Researcher: Our target is a conserved coiled coil protein from Pseudomonadota, possibly just one domain of it. The binder is an antibody Fv.

Target: MDRNAYVDKLKAQIEEWNAEIDKMQAQAHKAQAEARIKYETQLKEMRDQRDQAEEKMREARQASENAWQDMSTSMTAAWDNISDGFRNAMKRFQ

Starting Fv: VH: EVQLVESGGGLVQPGGSLRLSCAASGYFISSYAMNWVRQAPGKGLEWMGWINADPSKTIYADSVKGRFTFSLDTSKSTAYLQMNSLRAEDTAVYYCARQREKFYLDYWGQGTLVTVSS VL: DIQMTQSPSSLSASVGDRVTITCKASQNIDYELAWYQQKPGKAPKALIYSADILLSGVPYRFSGSGSGTDFTLTISSLQPEDFATYYCQQYDNDRFTFGQGTKVEIK

Computed backbone of the complex, before any changes:
Amino acid sequence: MDRNAYVDKLKAQIEEWNAEIDKMQAQAHKAQAEARIKYETQLKEMRDQRDQAEEKMREARQASENAWQDMSTSMTAAWDNISDGFRNAMKRFQ
Amino acid sequence: EVQLVESGGGLVQPGGSLRLSCAASGYFISSYAMNWVRQAPGKGLEWMGWINADPSKTIYADSVKGRFTFSLDTSKSTAYLQMNSLRAEDTAVYYCARQREKFYLDYWGQGTLVTVSS
Amino acid sequence: DIQMTQSPSSLSASVGDRVTITCKASQNIDYELAWYQQKPGKAPKALIYSADILLSGVPYRFSGSGSGTDFTLTISSLQPEDFATYYCQQYDNDRFTFGQGTKVEIK
Repeated sequence: MDRNAYVDKLKAQIEEWNAEIDKMQAQAHKAQAEARIKYETQLKEMRDQRDQAEEKMREARQASENAWQDMSTSMTAAWDNISDGFRNAMKRFQ
Repeated sequence: EVQLVESGGGLVQPGGSLRLSCAASGYFISSYAMNWVRQAPGKGLEWMGWINADPSKTIYADSVKGRFTFSLDTSKSTAYLQMNSLRAEDTAVYYCARQREKFYLDYWGQGTLVTVSS
Repeated sequence: DIQMTQSPSSLSASVGDRVTITCKASQNIDYELAWYQQKPGKAPKALIYSADILLSGVPYRFSGSGSGTDFTLTISSLQPEDFATYYCQQYDNDRFTFGQGTKVEIK
């Protein structure tokens, strides 16, 4: 995958994930005490995955074109793991 | 529906004191640092510092250190700015603003005007 | 503290113009930069964080770019509602600093 396409994909997904995090924060505020702990745990996990995506986006932005050719397979695999991790955290109580 | 509402601004004489309040709703103030930012008439934004509940930490900008104190009352969902030894150059609109995680300031109050004048 | 220098301090432009505002940090701040819009009599509103990530509800005519010390906010086609003052802000450390602001006047 082209480096710029990778960066654009991660940027778009981070924007969408920030909206999901905002929704979960609102649910945590409305919840009763025990359920609130559940939502706050989900928030922490979702934020951790979003933060990892930002780290990968920065790694891609900083790579030279030659370095990217060597990195692209592992970066795509890392993205798949981060994306799965975010989705799992978001659905933990569904 | 995160909302921040400042209050307590007004006219005060030089050397006086004033306490501003920032009432927060729609979230737990213990989960986000609260920043104070001021803006003198016709001037730019000046960051004054932030206060965080957990972990407990307060950072002040050099311009206000020693004269201003931040505090929180989490049971009332309110942040406070205590201003002492006020000077004419402290005349400004004072904002509270929530810090989104370790990043930028995502929600701001409407501001409250403090005028320091004899 | 990290100094943030904006240019220009003010500009005038017509509706439909491309507007470019720059912000320079006194040291490398990687991508830890946000842009704010402030309309007269209102609190600032965040537009962009991490140099180029557009916040929800912000029109796509706004974009950001840059890294390290040099950053740019671009409005691709200026609209009447974009009359405002724009600020950059670094968050590379726990002591935030704002640029001096850029006032954008229509016409």

What is the site like?

Modeller: It is a helical surface rich in charges, including E15, D22, D51, E54, R58 and R61, with a hydrophobic patch at I14 and M57. All structures and binding effects here come from computation, not measurement. Target residues have no prefix, while H: and L: mark the binder's heavy and light chains, each numbered sequentially. Every mutant is compared with the template, the best design so far.

Researcher: L:D52, in CDR-L2, forms a salt bridge with R61. Predict the consequence of L:D52->R.

Modeller: Probably much weaker engagement, with no reliable pose. The mutation puts a positive charge beside R61, likely turning attraction into repulsion. The template stays.

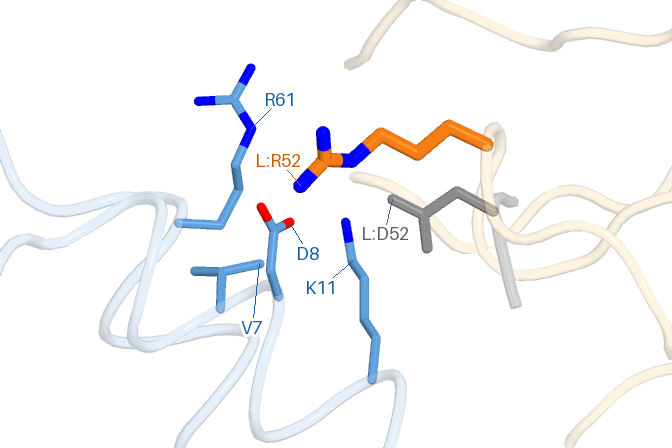
L:D52->R near V7, D8, K11 and R61, with the old side chain gray, the new one orange and target residues blue. Here and below, any dashes link polar atoms that lie close in one sampled model; some don't hold up in repeat predictions, and the text doesn't count them.

Researcher: L:Y31 rests against R58 and R61, and L:S50 hydrogen-bonds to R58. Evaluate L:Y31->H with L:S50->G: better, worse or equivalent?

Modeller: Predicted to be about equivalent, so neither is kept. Histidine still lies against R58, and glycine bonds to it through the backbone, which may explain the tolerance.

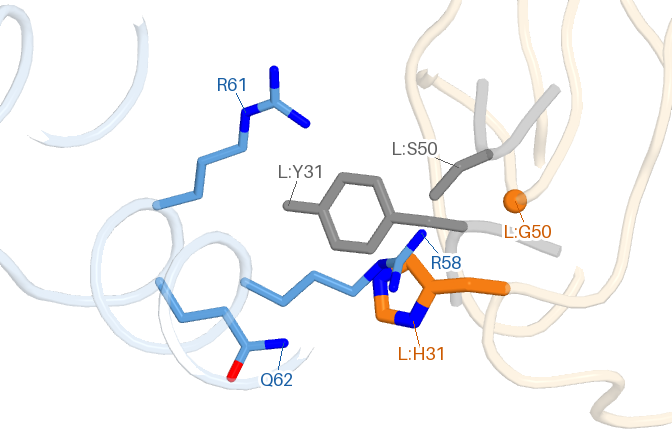
L:Y31->H and L:S50->G with R58, R61 and Q62.

Researcher: H:G26 grazes Q25 and H29, while L:I53 sits on I14 and M57. Characterise the outcome of H:G26->N with L:I53->Y.

Modeller: Impaired binding is predicted, and the placement becomes uncertain. Tyrosine may be too bulky for that patch, though the glycine replacement could also be responsible. Both are dropped.

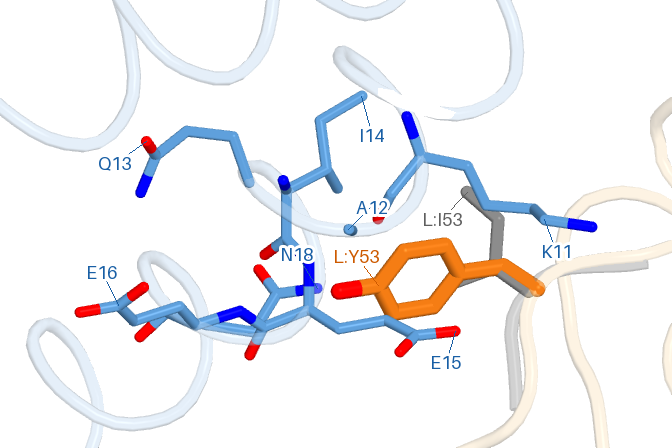
L:I53->Y laid onto the template's pose, near K11, I14, E15 and N18.

Researcher: H:F28 leans on H29 and R36, H:P55 has no steady contact, and H:F103 brushes R50 and D51. What do you predict for H:F28->I, H:P55->K and H:F103->R?

Modeller: Probably much stronger engagement, and this becomes the template. H:R103 forms a salt bridge with E54, while H:I28 and H:K55 make no lasting contact. The pose shifts: H:R100 trades D22 for D51 and E54, H:E101 loses its bridges to R47 and R50, and H:E1 meets H29. Arginines in CDR-H3 plausibly suit this acidic patch, but no mutation can be credited alone.

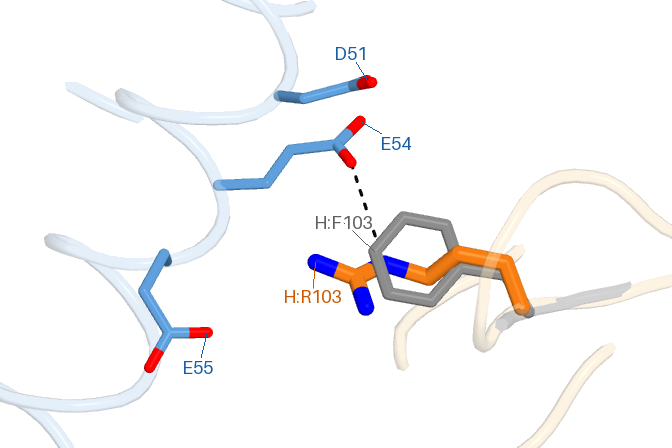
H:F103->R with D51, E54 and E55, the old binder laid onto the new pose.

Researcher: With H:K55 making no steady contact and H:R103 paired with E54, evaluate H:K55->P plus H:R103->Y.

Modeller: A much worse binder is expected, so the template stands. Tyrosine only skims D51 and E54, and H:R100 and H:E101 return to their earlier partners. This suggests the charge at H:103 holds the shifted pose, although H:55 changes too.

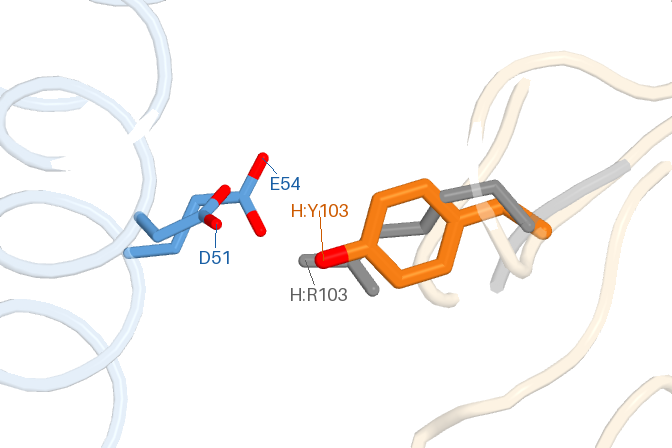
H:R103->Y with D51 and E54, the old binder laid onto the new pose.

Researcher: L:Y91, in CDR-L3, makes no persistent target contact. Characterise L:Y91->F.

Modeller: Binding is predicted to be impaired, and the mutant is set aside. Phenylalanine makes no steady contact either. The pose shifts, but the contacts don't explain the loss.

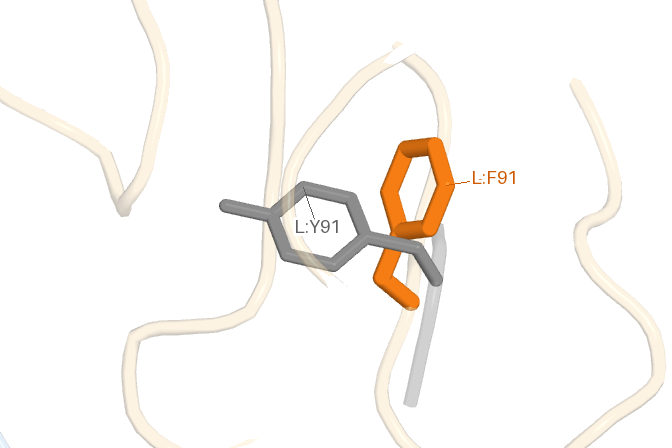
L:Y91->F, with no target residue close enough to draw.

Researcher: The backbones of L:S50 and L:L54 bond to R61 and E15 respectively, and L:I53 covers I14 and M57. Predict the consequence of L:S50->F, L:I53->D and L:L54->K.

Modeller: Probably far weaker engagement, without a dependable pose. Aspartate on a hydrophobic patch is a likely cost, and phenylalanine may crowd L:50, but their effects can't be separated. None is kept.

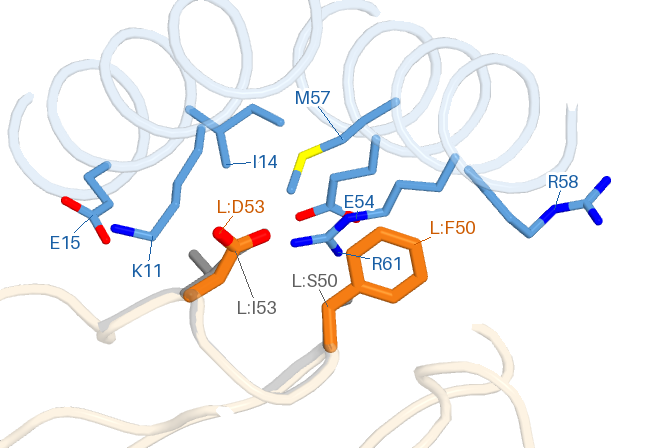
L:S50->F and L:I53->D laid onto the template's pose, near I14, M57, R58 and R61.

Researcher: Neither H:K102 nor L:Y91 holds a steady contact. Is H:K102->L with L:Y91->F better, worse or equivalent?

Modeller: A better binder by prediction, and both enter the template. H:L102 lies against E54, while L:F91 stays off the target. Since L:Y91->F alone fares worse, the leucine appears responsible, perhaps by covering the glutamate's hydrocarbon stem.

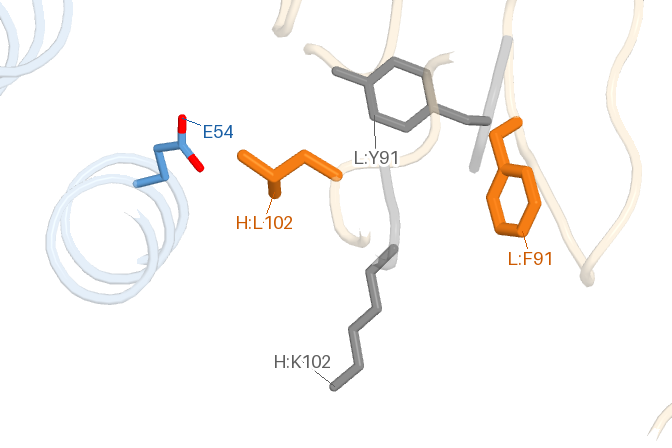
H:K102->L and L:Y91->F, with E54.

Researcher: Framework residue L:Y49 rests on E54 and hydrogen-bonds to it and N18. L:S50 bonds to R61, and L:D52 bridges to R61 and touches K11. Characterise L:Y49->F, L:S50->T and L:D52->L together.

Modeller: Severely impaired binding is expected, with no clear placement. Losing the tyrosine hydroxyl and the aspartate charge likely strips away polar anchors, though their shares are unknown. The template stays.

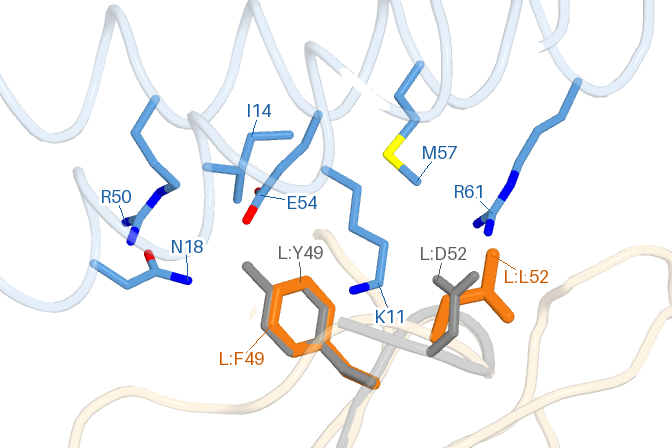
L:Y49->F and L:D52->L laid onto the template's pose, near K11, N18, E54 and R61.

Researcher: L:Y31, in CDR-L1, lies against R61. What does L:Y31->D do to engagement?

Modeller: It probably weakens it greatly, so it is dropped. Yet aspartate forms salt bridges with R58 and R61, and hydrogen bonds appear from H:Y32 to R47 and L:D52 to K11. Exposed salt bridges may not repay the loss of a ring against arginine, which would fit histidine being tolerated earlier.

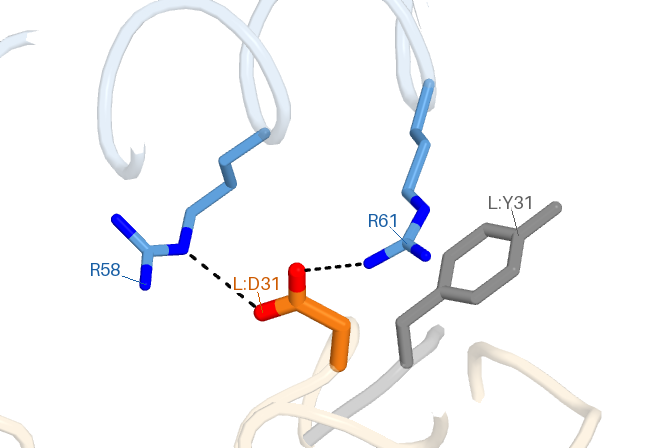
L:Y31->D with R58 and R61.

Researcher: L:R95, in CDR-L3, has no stable target contact. Evaluate L:R95->P.

Modeller: A better binder is predicted, and it becomes the template. Proline makes no steady contact, and L:E32 loses a salt bridge with R58, so contacts don't explain the gain. Proline might stiffen the loop.

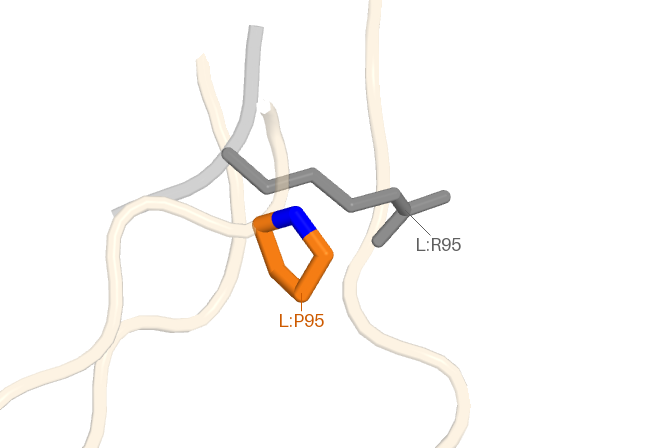
L:R95->P, with no target residue near enough to draw.

Researcher: L:D30 hydrogen-bonds to Q62, and the L:L54 backbone to E15. L:S56 touches A19 and bonds to D22. Characterise L:D30->Y, L:L54->F and L:S56->R.

Modeller: Modelled binding is heavily impaired, and none carries forward. Tyrosine rests on Q62 and arginine on A19 and D22, without the old hydrogen bonds. Phenylalanine keeps the backbone bond and presses on E15, and L:E32 regains R58. The extra bulk may fit poorly where small polar groups served.

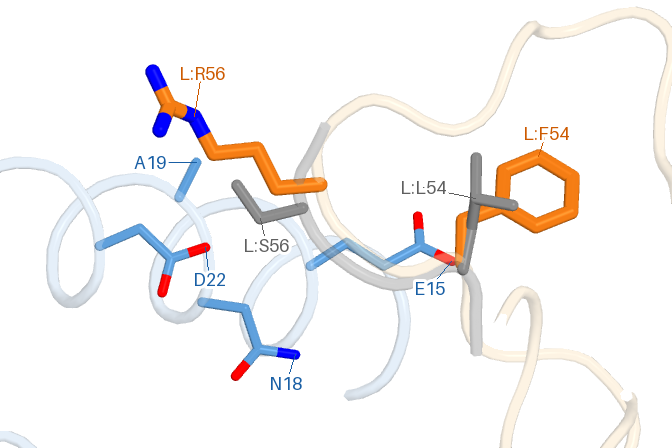
L:S56->R and L:L54->F with E15, N18, A19 and D22.

Researcher: H:R100 pairs with D51 and E54 while lying against the like-charged R50. L:Y49 bonds to N18 and E54. Predict the consequence of H:R100->Q with L:Y49->Q.

Modeller: Probably much weaker engagement, and no trustworthy pose emerges. Glutamine supplies neither the charge nor the ring, so E54 likely loses support from both chains. The template is unchanged.

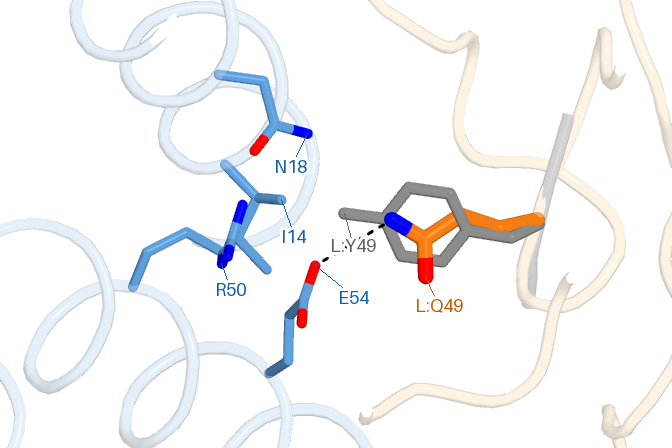
L:Y49->Q with I14, N18, R50 and E54.

Researcher: H:S31 and L:D94 lack steady contacts, and L:I53 sits on I14 and M57. How do you rate H:S31->I, L:I53->F and L:D94->L?

Modeller: A far worse binder by prediction, so all are dropped. The pose is different: H:I31 meets Q25, A26 and H29, L:F53 spreads over K11, I14, E54 and M57, and L:L94 remains clear. As with tyrosine, a ring at L:53 may be too large, but it is never tested alone.

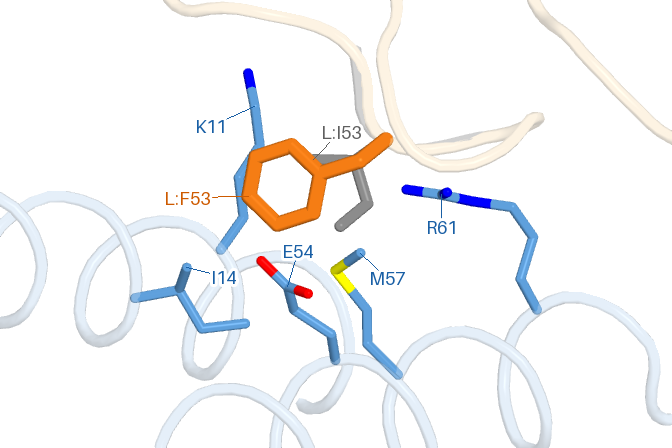
L:I53->F with K11, I14, E54, M57 and R61, the old binder laid onto the new pose.

Researcher: L:L54 bonds to E15 through its backbone. Characterise L:L54->F by itself.

Modeller: Impaired binding is expected, so leucine stays. The bond survives, the ring lies on E15, and L:D52 and L:S56 add contacts with K11 and D22. These don't explain the loss, which is milder than when L:30 and L:56 change too.

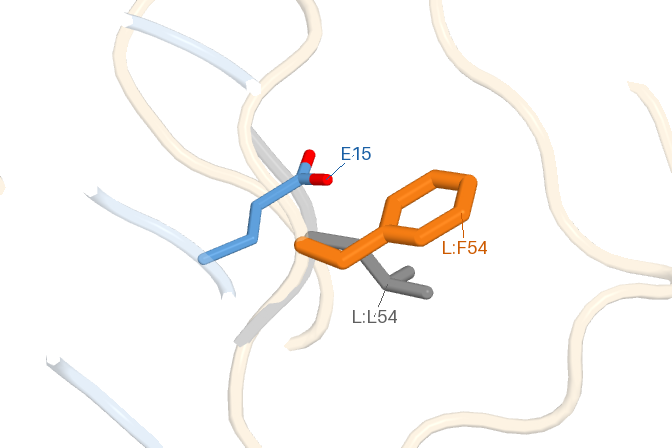
L:L54->F with E15.

Researcher: L:D30 has its hydrogen bond to Q62. Predict the consequence of L:D30->G.

Modeller: Probably little change in engagement, and the template is retained. Glycine lets go of Q62, while H:E1 touches H29. That hydrogen bond seems dispensable.

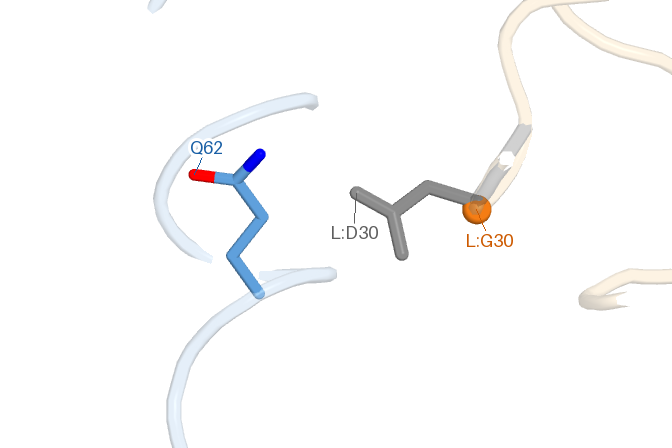
L:D30->G with Q62.

Researcher: L:Y49 holds N18 and E54, and the L:L54 backbone holds E15. Evaluate L:Y49->D with L:L54->V.

Modeller: A much worse binder is predicted, with no settled pose, so neither is kept. Aspartate removes the ring and hydroxyl and may repel E54, though valine could contribute.

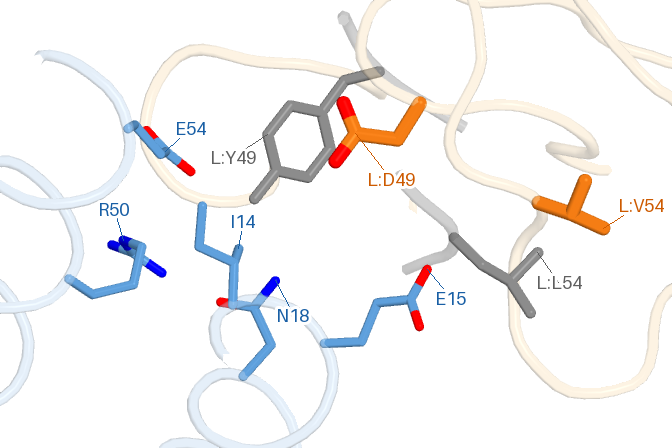
L:Y49->D and L:L54->V with I14, E15, N18, R50 and E54.

Researcher: Which design is best overall?

Modeller: The one carrying H:F28->I, H:P55->K, H:K102->L, H:F103->R, L:Y91->F and L:R95->P. Its modelled interface is confident, and its predicted binding is far better than the starting design's.

Final Fv: VH: EVQLVESGGGLVQPGGSLRLSCAASGYIISSYAMNWVRQAPGKGLEWMGWINADKSKTIYADSVKGRFTFSLDTSKSTAYLQMNSLRAEDTAVYYCARQRELRYLDYWGQGTLVTVSS VL: DIQMTQSPSSLSASVGDRVTITCKASQNIDYELAWYQQKPGKAPKALIYSADILLSGVPYRFSGSGSGTDFTLTISSLQPEDFATYYCQQFDNDPFTFGQGTKVEIK

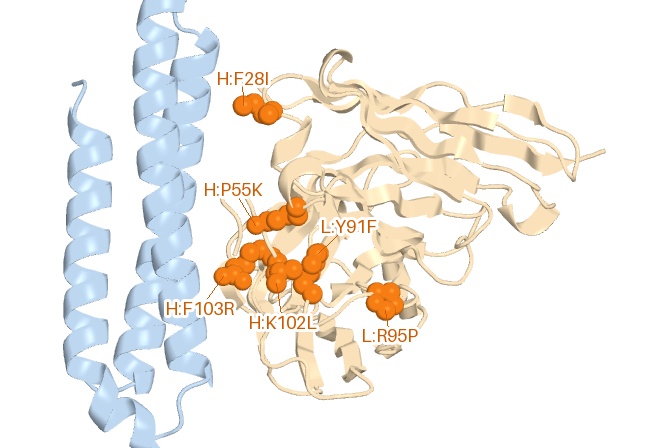
The final complex, with the target pale blue, the binder pale orange and side chains that differ from the start as orange spheres.

Researcher: What does this target want from a binder?

Modeller: The predictions favor arginines at H:100 and H:103 facing the acidic D51 and E54 patch, with leucine between them at H:102. On the light chain they favor tyrosine at L:49 for N18 and E54, aspartate at L:52 and a ring at L:31 for R61, and compact, hydrophobic isoleucine at L:53 for I14 and M57. They also favor a small residue at L:50, leucine at L:54, serine at L:56 beside D22, and proline off the interface at L:95. Several of these preferences rest on combined mutations.

They argue against positive charge at L:52, aspartate at L:31, replacing L:Y49, and extra bulk along CDR-L2. Added contacts, even salt bridges, do not by themselves improve predicted binding.